Scientist: The target is excisionase from Alphaproteobacteria.

Target sequence: MGTILAISGDIAMASQIVHFAGLSDRDRKAASPLPKLGAGDRLELHVRHEGGKEQTLSIPPSAAAAVEALLAHMLRGERVAVLAEDQELSPTEAAAILGISRPLVVLRMDRGDLPFRYVGKHRRALLKDVLGLKSRLDVRQAAVDALAEDTEDLIQTHGL

Starting minibinder: MEQLIRIMRKIERNIKMNEEEIILLKREKERVKEEGEEDAEEEEKELDEMIKASEKNLEEWKNLGRRTEALYEKIKKEDQNQ

This is the structural model for those sequences.
């Protein structure tokens, strides 16, 4: 089971985008507001088949969170793509996800921070690994920001 | 004093990491100049801008490090005079 990733805008993915989905303006305006799900709430799908049969499927909490995120983006008028974690990305595609420049992605690959392989002359990285790097970079940046703030506070407290 | 020493060590590690990243960016720039494709000139420009920004950030961290060392020495002298 892949990870659902909502991507908005004109970011081009060179390969294997499984589905683009979006709501027409009419459907978006006619849709009911998405309910907020709290802890302990469950999401169910009700399917009514031709011929009158009904089926109810219970959705696990992790899948419910993905469905909620997907619908929230679509209701805001965004087009979304669902991607598998084993999707391979070019450095350009990885850069868009990481929010950094392509040369810095290549630097991360060459340093061993982002696993990659060659397909011919071209570098490819797994979406799963790119998302893992994004998480680590976000944590690292938060720590660096905290260090700068804590240090400035300490210096100011002692009158320097 | 222990907290200040830990902060100084963290600052030193961050400075070292930034220095290493600048070295790697400069190596990538040289690679692009020698082996670059159609977009080599644009990639060089992007790398130059990144290097400039990283060097500015590094100098800011070095300044913070110097100020933190001055604080450590001030407190150390106050402790010795008691």
């Amino acid at each position: 089971m892949g990870t659902i990733l909502a991507i908005s805008g004109d970011i081009a993915m060179a390969s294997q985008i499984v589905h683009f989905a979006g709501l027409s303006d009419r459907d978006r305006k006619a849709a009911s507001p998405l309910p907020k799900l709290g802890a302990g709430d469950r999401l169910e799908l009700h399917v009514r088949h031709e011929g009158g049969k009904e089926q109810t499927l219970s959705i696990p909490p992790s899948a419910a969170a993905a469905v909620e995120a997907l619908l929230a983006h679509m209701l805001r008028g965004e087009r979304v793509a669902v991607l598998a974690e084993d999707q391979e990305l070019s450095p350009t595609e990885a850069a868009a996800i990481l929010g950094i420049s392509r040369p810095l992605v290549v630097l991360r690959m060459d340093r061993g921070d982002l696993p990659f392989r060659y397909v011919g002359k071209h570098r490819r990285a797994l979406l799963k690994d790119v998302l893992g790097l994004k998480s680590r970079l976000d944590v690292r940046q938060a720590a660096v920001d905290a260090l700068a703030e804590d240090t400035e506070d300490l210096i100011q407290t002692h009158g320097l | 004093m222990e907290q200040l020493i830990r902060i100084m060590r963290k600052i030193e590690r961050n400075i070292k990491m930034n220095e290493e990243e600048i070295i790697l960016l400069k190596r990538e720039k040289e690679r692009v100049k020698e082996e670059g494709e159609e977009d080599a000139e644009e990639e060089e420009k992007e790398l130059d801008e990144m290097i400039k920004a990283s060097e500015k950030n590094l100098e800011e961290w070095k300044n913070l490090g110097r100020r933190t060392e001055a604080l450590y020495e001030k407190i150390k002298k106050e402790d010795q005079n008691q």

Every structure and every effect on binding here comes from computation, not from measurement.

Is E46I, in the binder's second helix, predicted to raise binding?

Colleague: It isn't; predicted binding is flat. Neither the glutamate nor the isoleucine keeps a steady contact with the target, so trading charge for a hydrophobic side chain has little to act on. The starting design remains the reference.

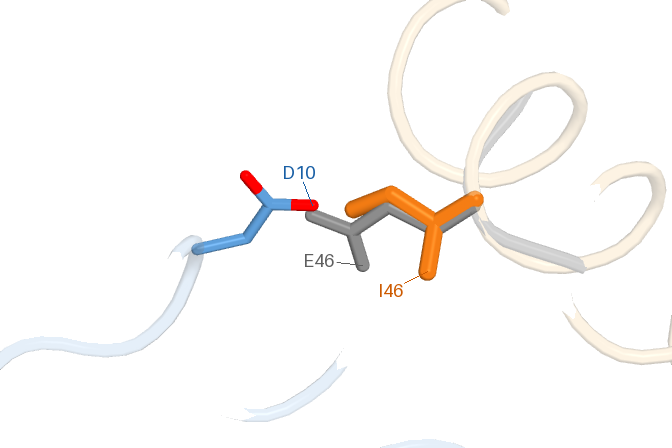
E46I near target D10, with the old binder laid onto the new pose; in close-ups the old side chain is gray, the new one orange and target residues blue. These views use one predicted model apiece and draw its polar contacts as dashes; the text follows the consensus of the predictions, so the two can differ.

Scientist: Suppose I claim that E43D, on the same helix, gives a better predicted binder than the reference. Do you agree?

Colleague: I agree, it is predicted to bind better. E43 forms a salt bridge with target R102. Aspartate, one methylene shorter, keeps that bridge and also rests against target P103, although binder L64 loses contact with target E152. The shorter acid may hold its charge in place with a closer fit. This variant becomes the reference.

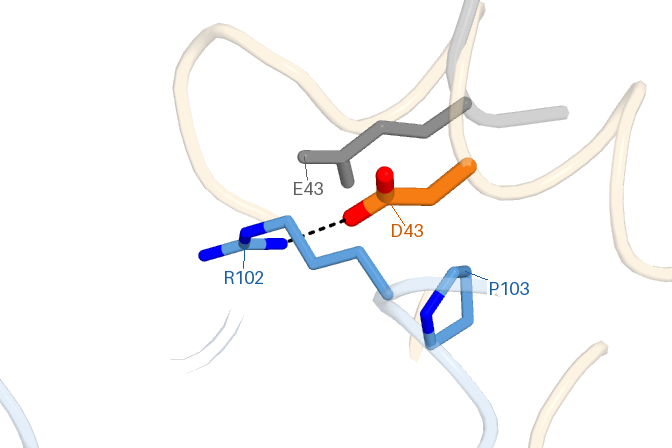
E43D with target R102 and P103.

Scientist: Will R31K, in the first helix, let the binder engage the target more strongly?

Colleague: No, about as strongly in the model. R31 only grazes target V106. The lysine forms a salt bridge with target D110, but it also sits near the positive charge of target R123, and binder M17 comes away from target R140. Gains and losses may cancel, and the reference keeps R31.

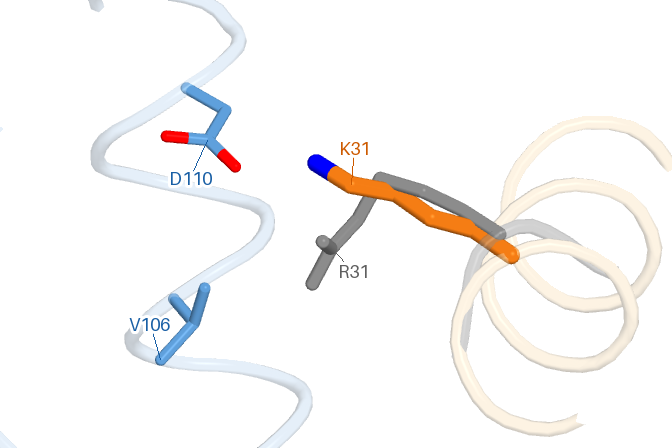
R31K with target V106 and D110.

Scientist: Which way does predicted affinity move with E21Q, also in the first helix?

Colleague: It stays put. Glutamine is similar in size but uncharged, so the salt bridge with target R108 gives way to a light touch on target L104. Elsewhere, binder L64 regains target E152 while binder M17 loses target R140. The R108 bridge appears dispensable, but removing it brings no benefit, so E21 stays.

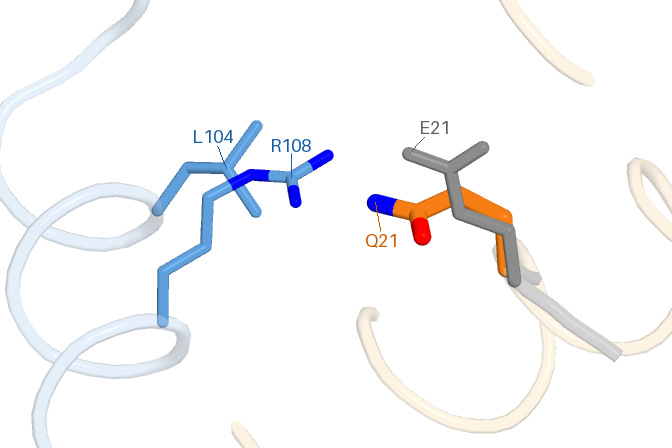
E21Q with target L104 and R108.

Scientist: With E28Q/L71N, one substitution in each helix, does the binder become less sticky toward the target?

Colleague: Yes, far less sticky by prediction. The variant has no reliable bound pose, so I can only reason from the old contacts. E28 skims target P103, V106 and L107, while L71 nestles among target L154, I155, H158 and L160. Putting a polar asparagine in that largely hydrophobic patch is the likelier problem, but the two changes can't be separated. Neither is kept.

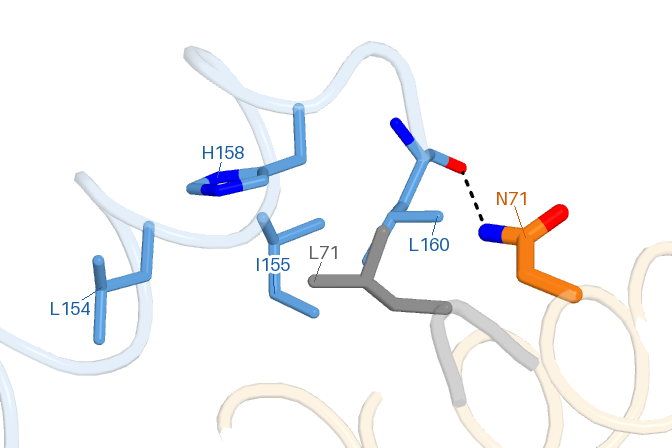
L71N with target L154, I155, H158 and L160.

Scientist: If the binder carried K74F, late in the second helix, would its binding get stronger?

Colleague: No, it is predicted to weaken sharply, and the model can't place the binder with confidence. K74 donates a hydrogen bond to the backbone of target H158. A phenyl ring can't do that, and its rigid bulk may fit poorly by the end of the target chain. The lysine stays.

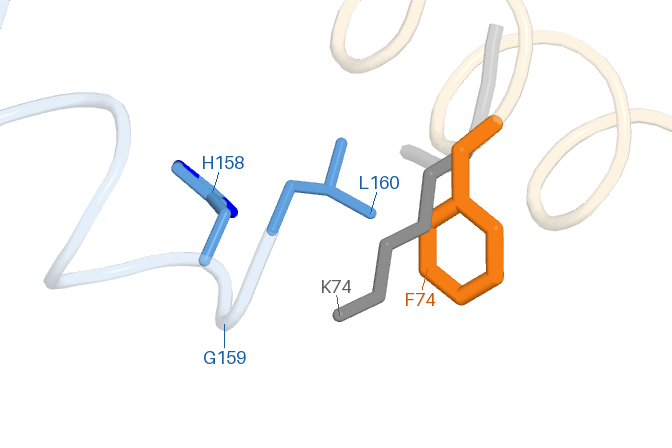
K74F with target H158, G159 and L160.

Scientist: Back at position 43, does D43A raise binding?

Colleague: It doesn't; predicted binding drops steeply, with no dependable pose. Alanine removes the carboxylate that pairs with target R102, along with some of the side chain that meets target P103. Since both glutamate and aspartate support a bound pose, I infer that the negative charge matters and that shortness alone isn't enough. D43 is retained.

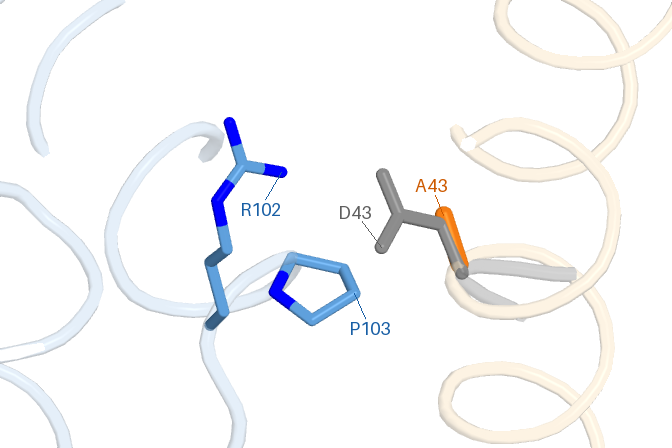
D43A with target R102 and P103, the variant laid onto the earlier design's pose.

Scientist: Take E46I again, now with D43 in place. Would you agree that it binds better than the reference?

Colleague: I'd disagree; the two are predicted to be about equal. Here E46 brushes target S101, R102 and P103, and isoleucine brushes only S101. The position seems to lie at the rim of the interface, where either side chain is tolerated. The reference is unchanged.

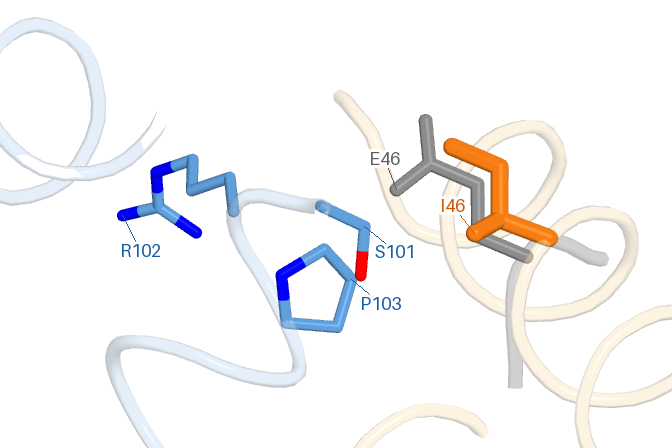
E46I with target S101, R102 and P103.

Scientist: Will K10W/W61V let the binder engage the target more strongly?

Colleague: No, much less strongly according to the prediction, which finds no convincing pose. In the reference, K10 on the first helix lies against target L147, and W61 on the second covers target V144, L147 and A148. Valine is probably too small to cover that hydrophobic face, and a tryptophan at position 10 might crowd it. Either or both could be responsible, and both are dropped.

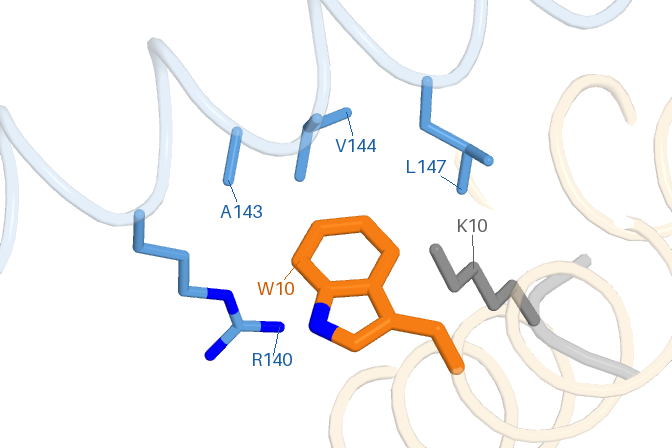
K10W with target R140, A143, V144 and L147.

Scientist: In which direction does predicted affinity move with E28F?

Colleague: Upward. Where the glutamate hardly reaches target P103, V106 and L107, phenylalanine sits firmly against them. That patch is nonpolar, so an aromatic ring plausibly suits it better than a charge does. Binder R31 also gains a salt bridge with target D110, and binder I7 meets target D150, while binder E21 loses its bridge to target R108. This is the new reference.

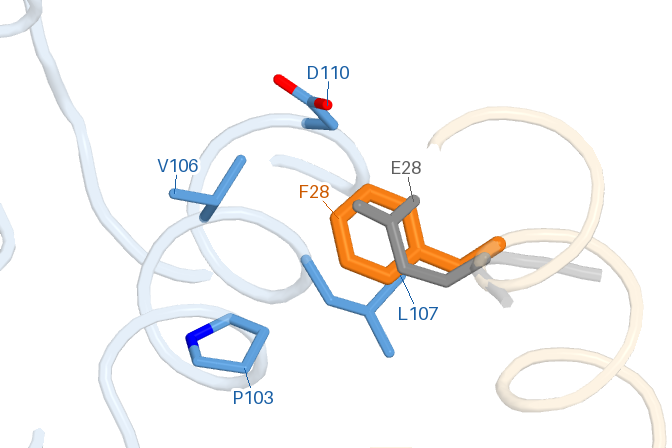
E28F with target P103, V106, L107 and D110.

Scientist: Does M50A/G65L, both in the second helix, make the binder less sticky?

Colleague: No, it is predicted to become stickier. Alanine keeps methionine's contact with target L104, and position 65 has no lasting target contact as either glycine or leucine. Binder E46 settles against target S101, while binder I7 loses target D150 and binder E21 loses a salt bridge with target R140.

Those contacts don't readily explain the gain. A smaller residue at 50 might allow a closer approach, and replacing glycine often steadies a helix, but neither substitution appears alone. Both go into the reference.

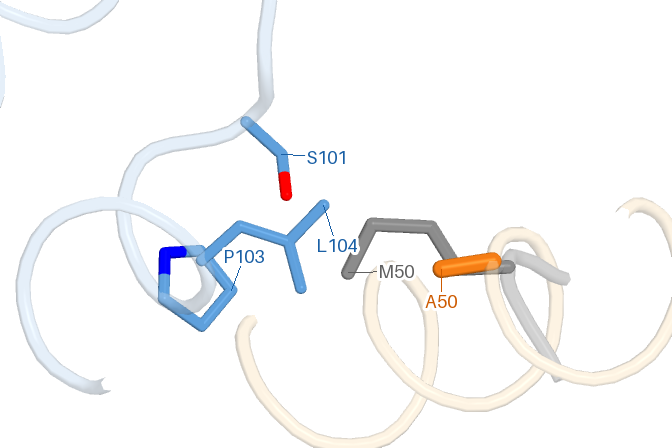
M50A with target S101, P103 and L104.

Scientist: If the binder carried L4F/L24D, both in the first helix, would binding get stronger?

Colleague: Yes, it is expected to get stronger. L4 touches target L154, and the larger phenylalanine keeps that contact while reaching target H158. L24 merely leans on target R111, whereas aspartate forms a salt bridge with it. Binder Q3 and I7 also pick up target L154, and I7 regains target D150. Both substitutions make chemical sense, but the credit belongs to the pair, which becomes part of the reference.

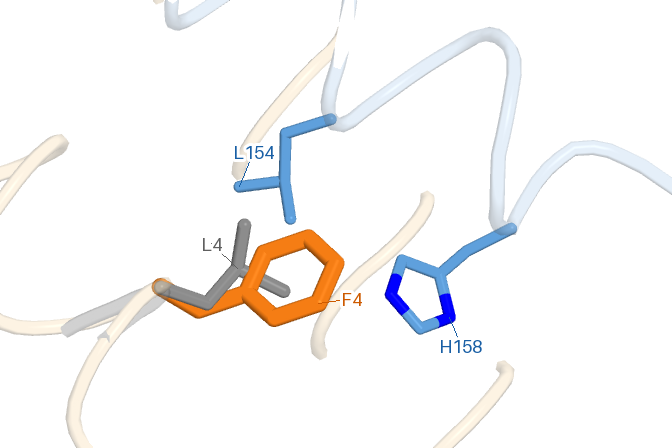
L4F with target L154 and H158.

Scientist: Does I7A, on that same helix, raise binding?

Colleague: It doesn't; computed binding stays level. I7 lies against target D150, T151 and L154, while alanine makes only glancing contact with target L147, T151 and L154. The lost packing has no clear cost, so a residue can sit in the interface without being essential to it. The reference keeps I7.

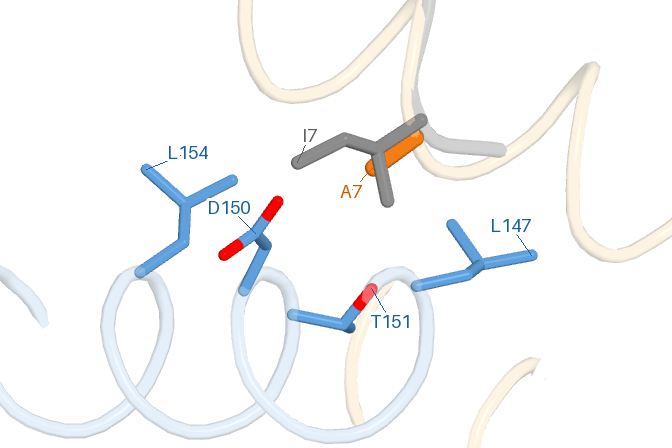
I7A with target L147, D150, T151 and L154.

Scientist: Say I claim that R31K/K56R outdoes the reference. Do you agree or disagree?

Colleague: I disagree; predicted binding is about equal. R31 now already pairs with target D110, and lysine preserves the salt bridge, again coming close to the like charge of target R123. Position 56, in the second helix, has no stable target contact with either residue. Both swaps conserve charge, which fits the unchanged outcome, and neither is adopted.

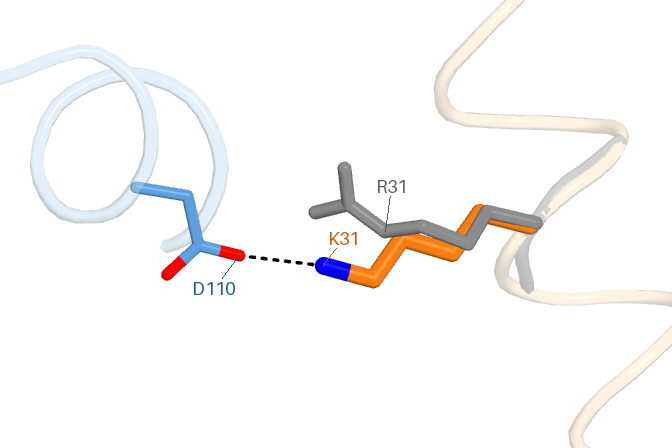
R31K with target D110.

Scientist: Will I75L, near the end of the second helix, let the binder engage more strongly?

Colleague: No, the modelled strength is about the same. Both isomers rest against target H158, and binder L71 loses its contact with target G159. This spot seems to accept either branching pattern, so I75 stays.

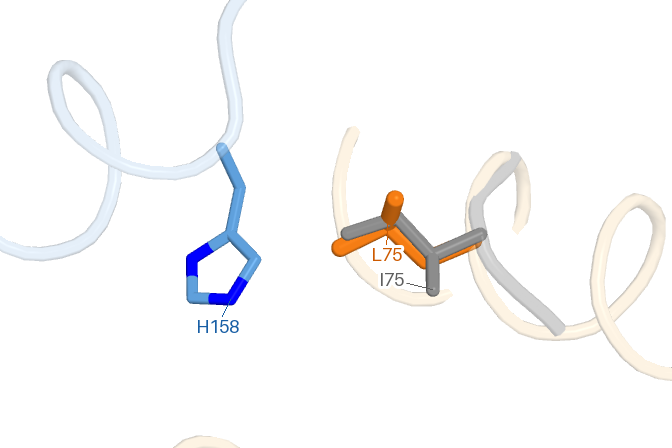
I75L with target H158.

Scientist: Which design comes out best overall?

Colleague: The one carrying L4F/L24D/E28F/E43D/M50A/G65L. It is predicted to bind far better than the starting design, and its modelled interface is confident.

Final sequence: MEQFIRIMRKIERNIKMNEEEIIDLKRFKERVKEEGEEDAEEDEKELDEAIKASEKNLEEWKNLLRRTEALYEKIKKEDQNQ

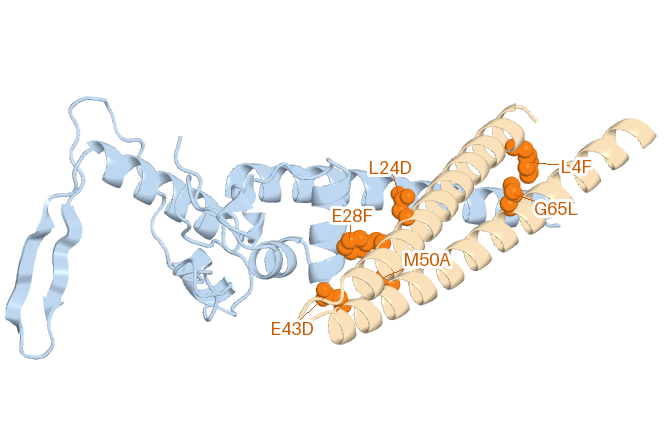
The final complex, with the target pale blue, the binder pale orange and the side chains that differ from the start shown as orange spheres.

Scientist: What does this target want from a binder?

Colleague: The predictions favor nonpolar cover on two helical regions, with matching charges alongside. In the region around target R102 to R111, the clearest preferences are an acid at binder 43, ideally aspartate, to pair with R102, and phenylalanine at binder 28 to cover P103, V106 and L107. Binder L47 and A50 meet target P103 and L104. Binder E21 and D24 pair with target R111, and either arginine or lysine at binder 31 can pair with target D110.

The other region runs from target V144 to the end of the chain. Binder W61, K10 and I11 gather around target L147, L64 meets target T151, and R67 pairs with target E152. Binder F4, L71 and I75 surround target H158, with F4 also covering target L154 and L71 covering target I155. The importance of these positions is less certain, since most change only in pairs or not at all.

The predictions argue against stripping the acid from binder 43, and against phenylalanine at 74, even though K74's hydrogen bond isn't among the final design's main contacts. They also suggest caution about making 71 polar or shrinking 61, though that evidence comes from double substitutions. Binder positions 7, 21, 31, 46 and 75 tolerate the replacements tried, without any predicted gain.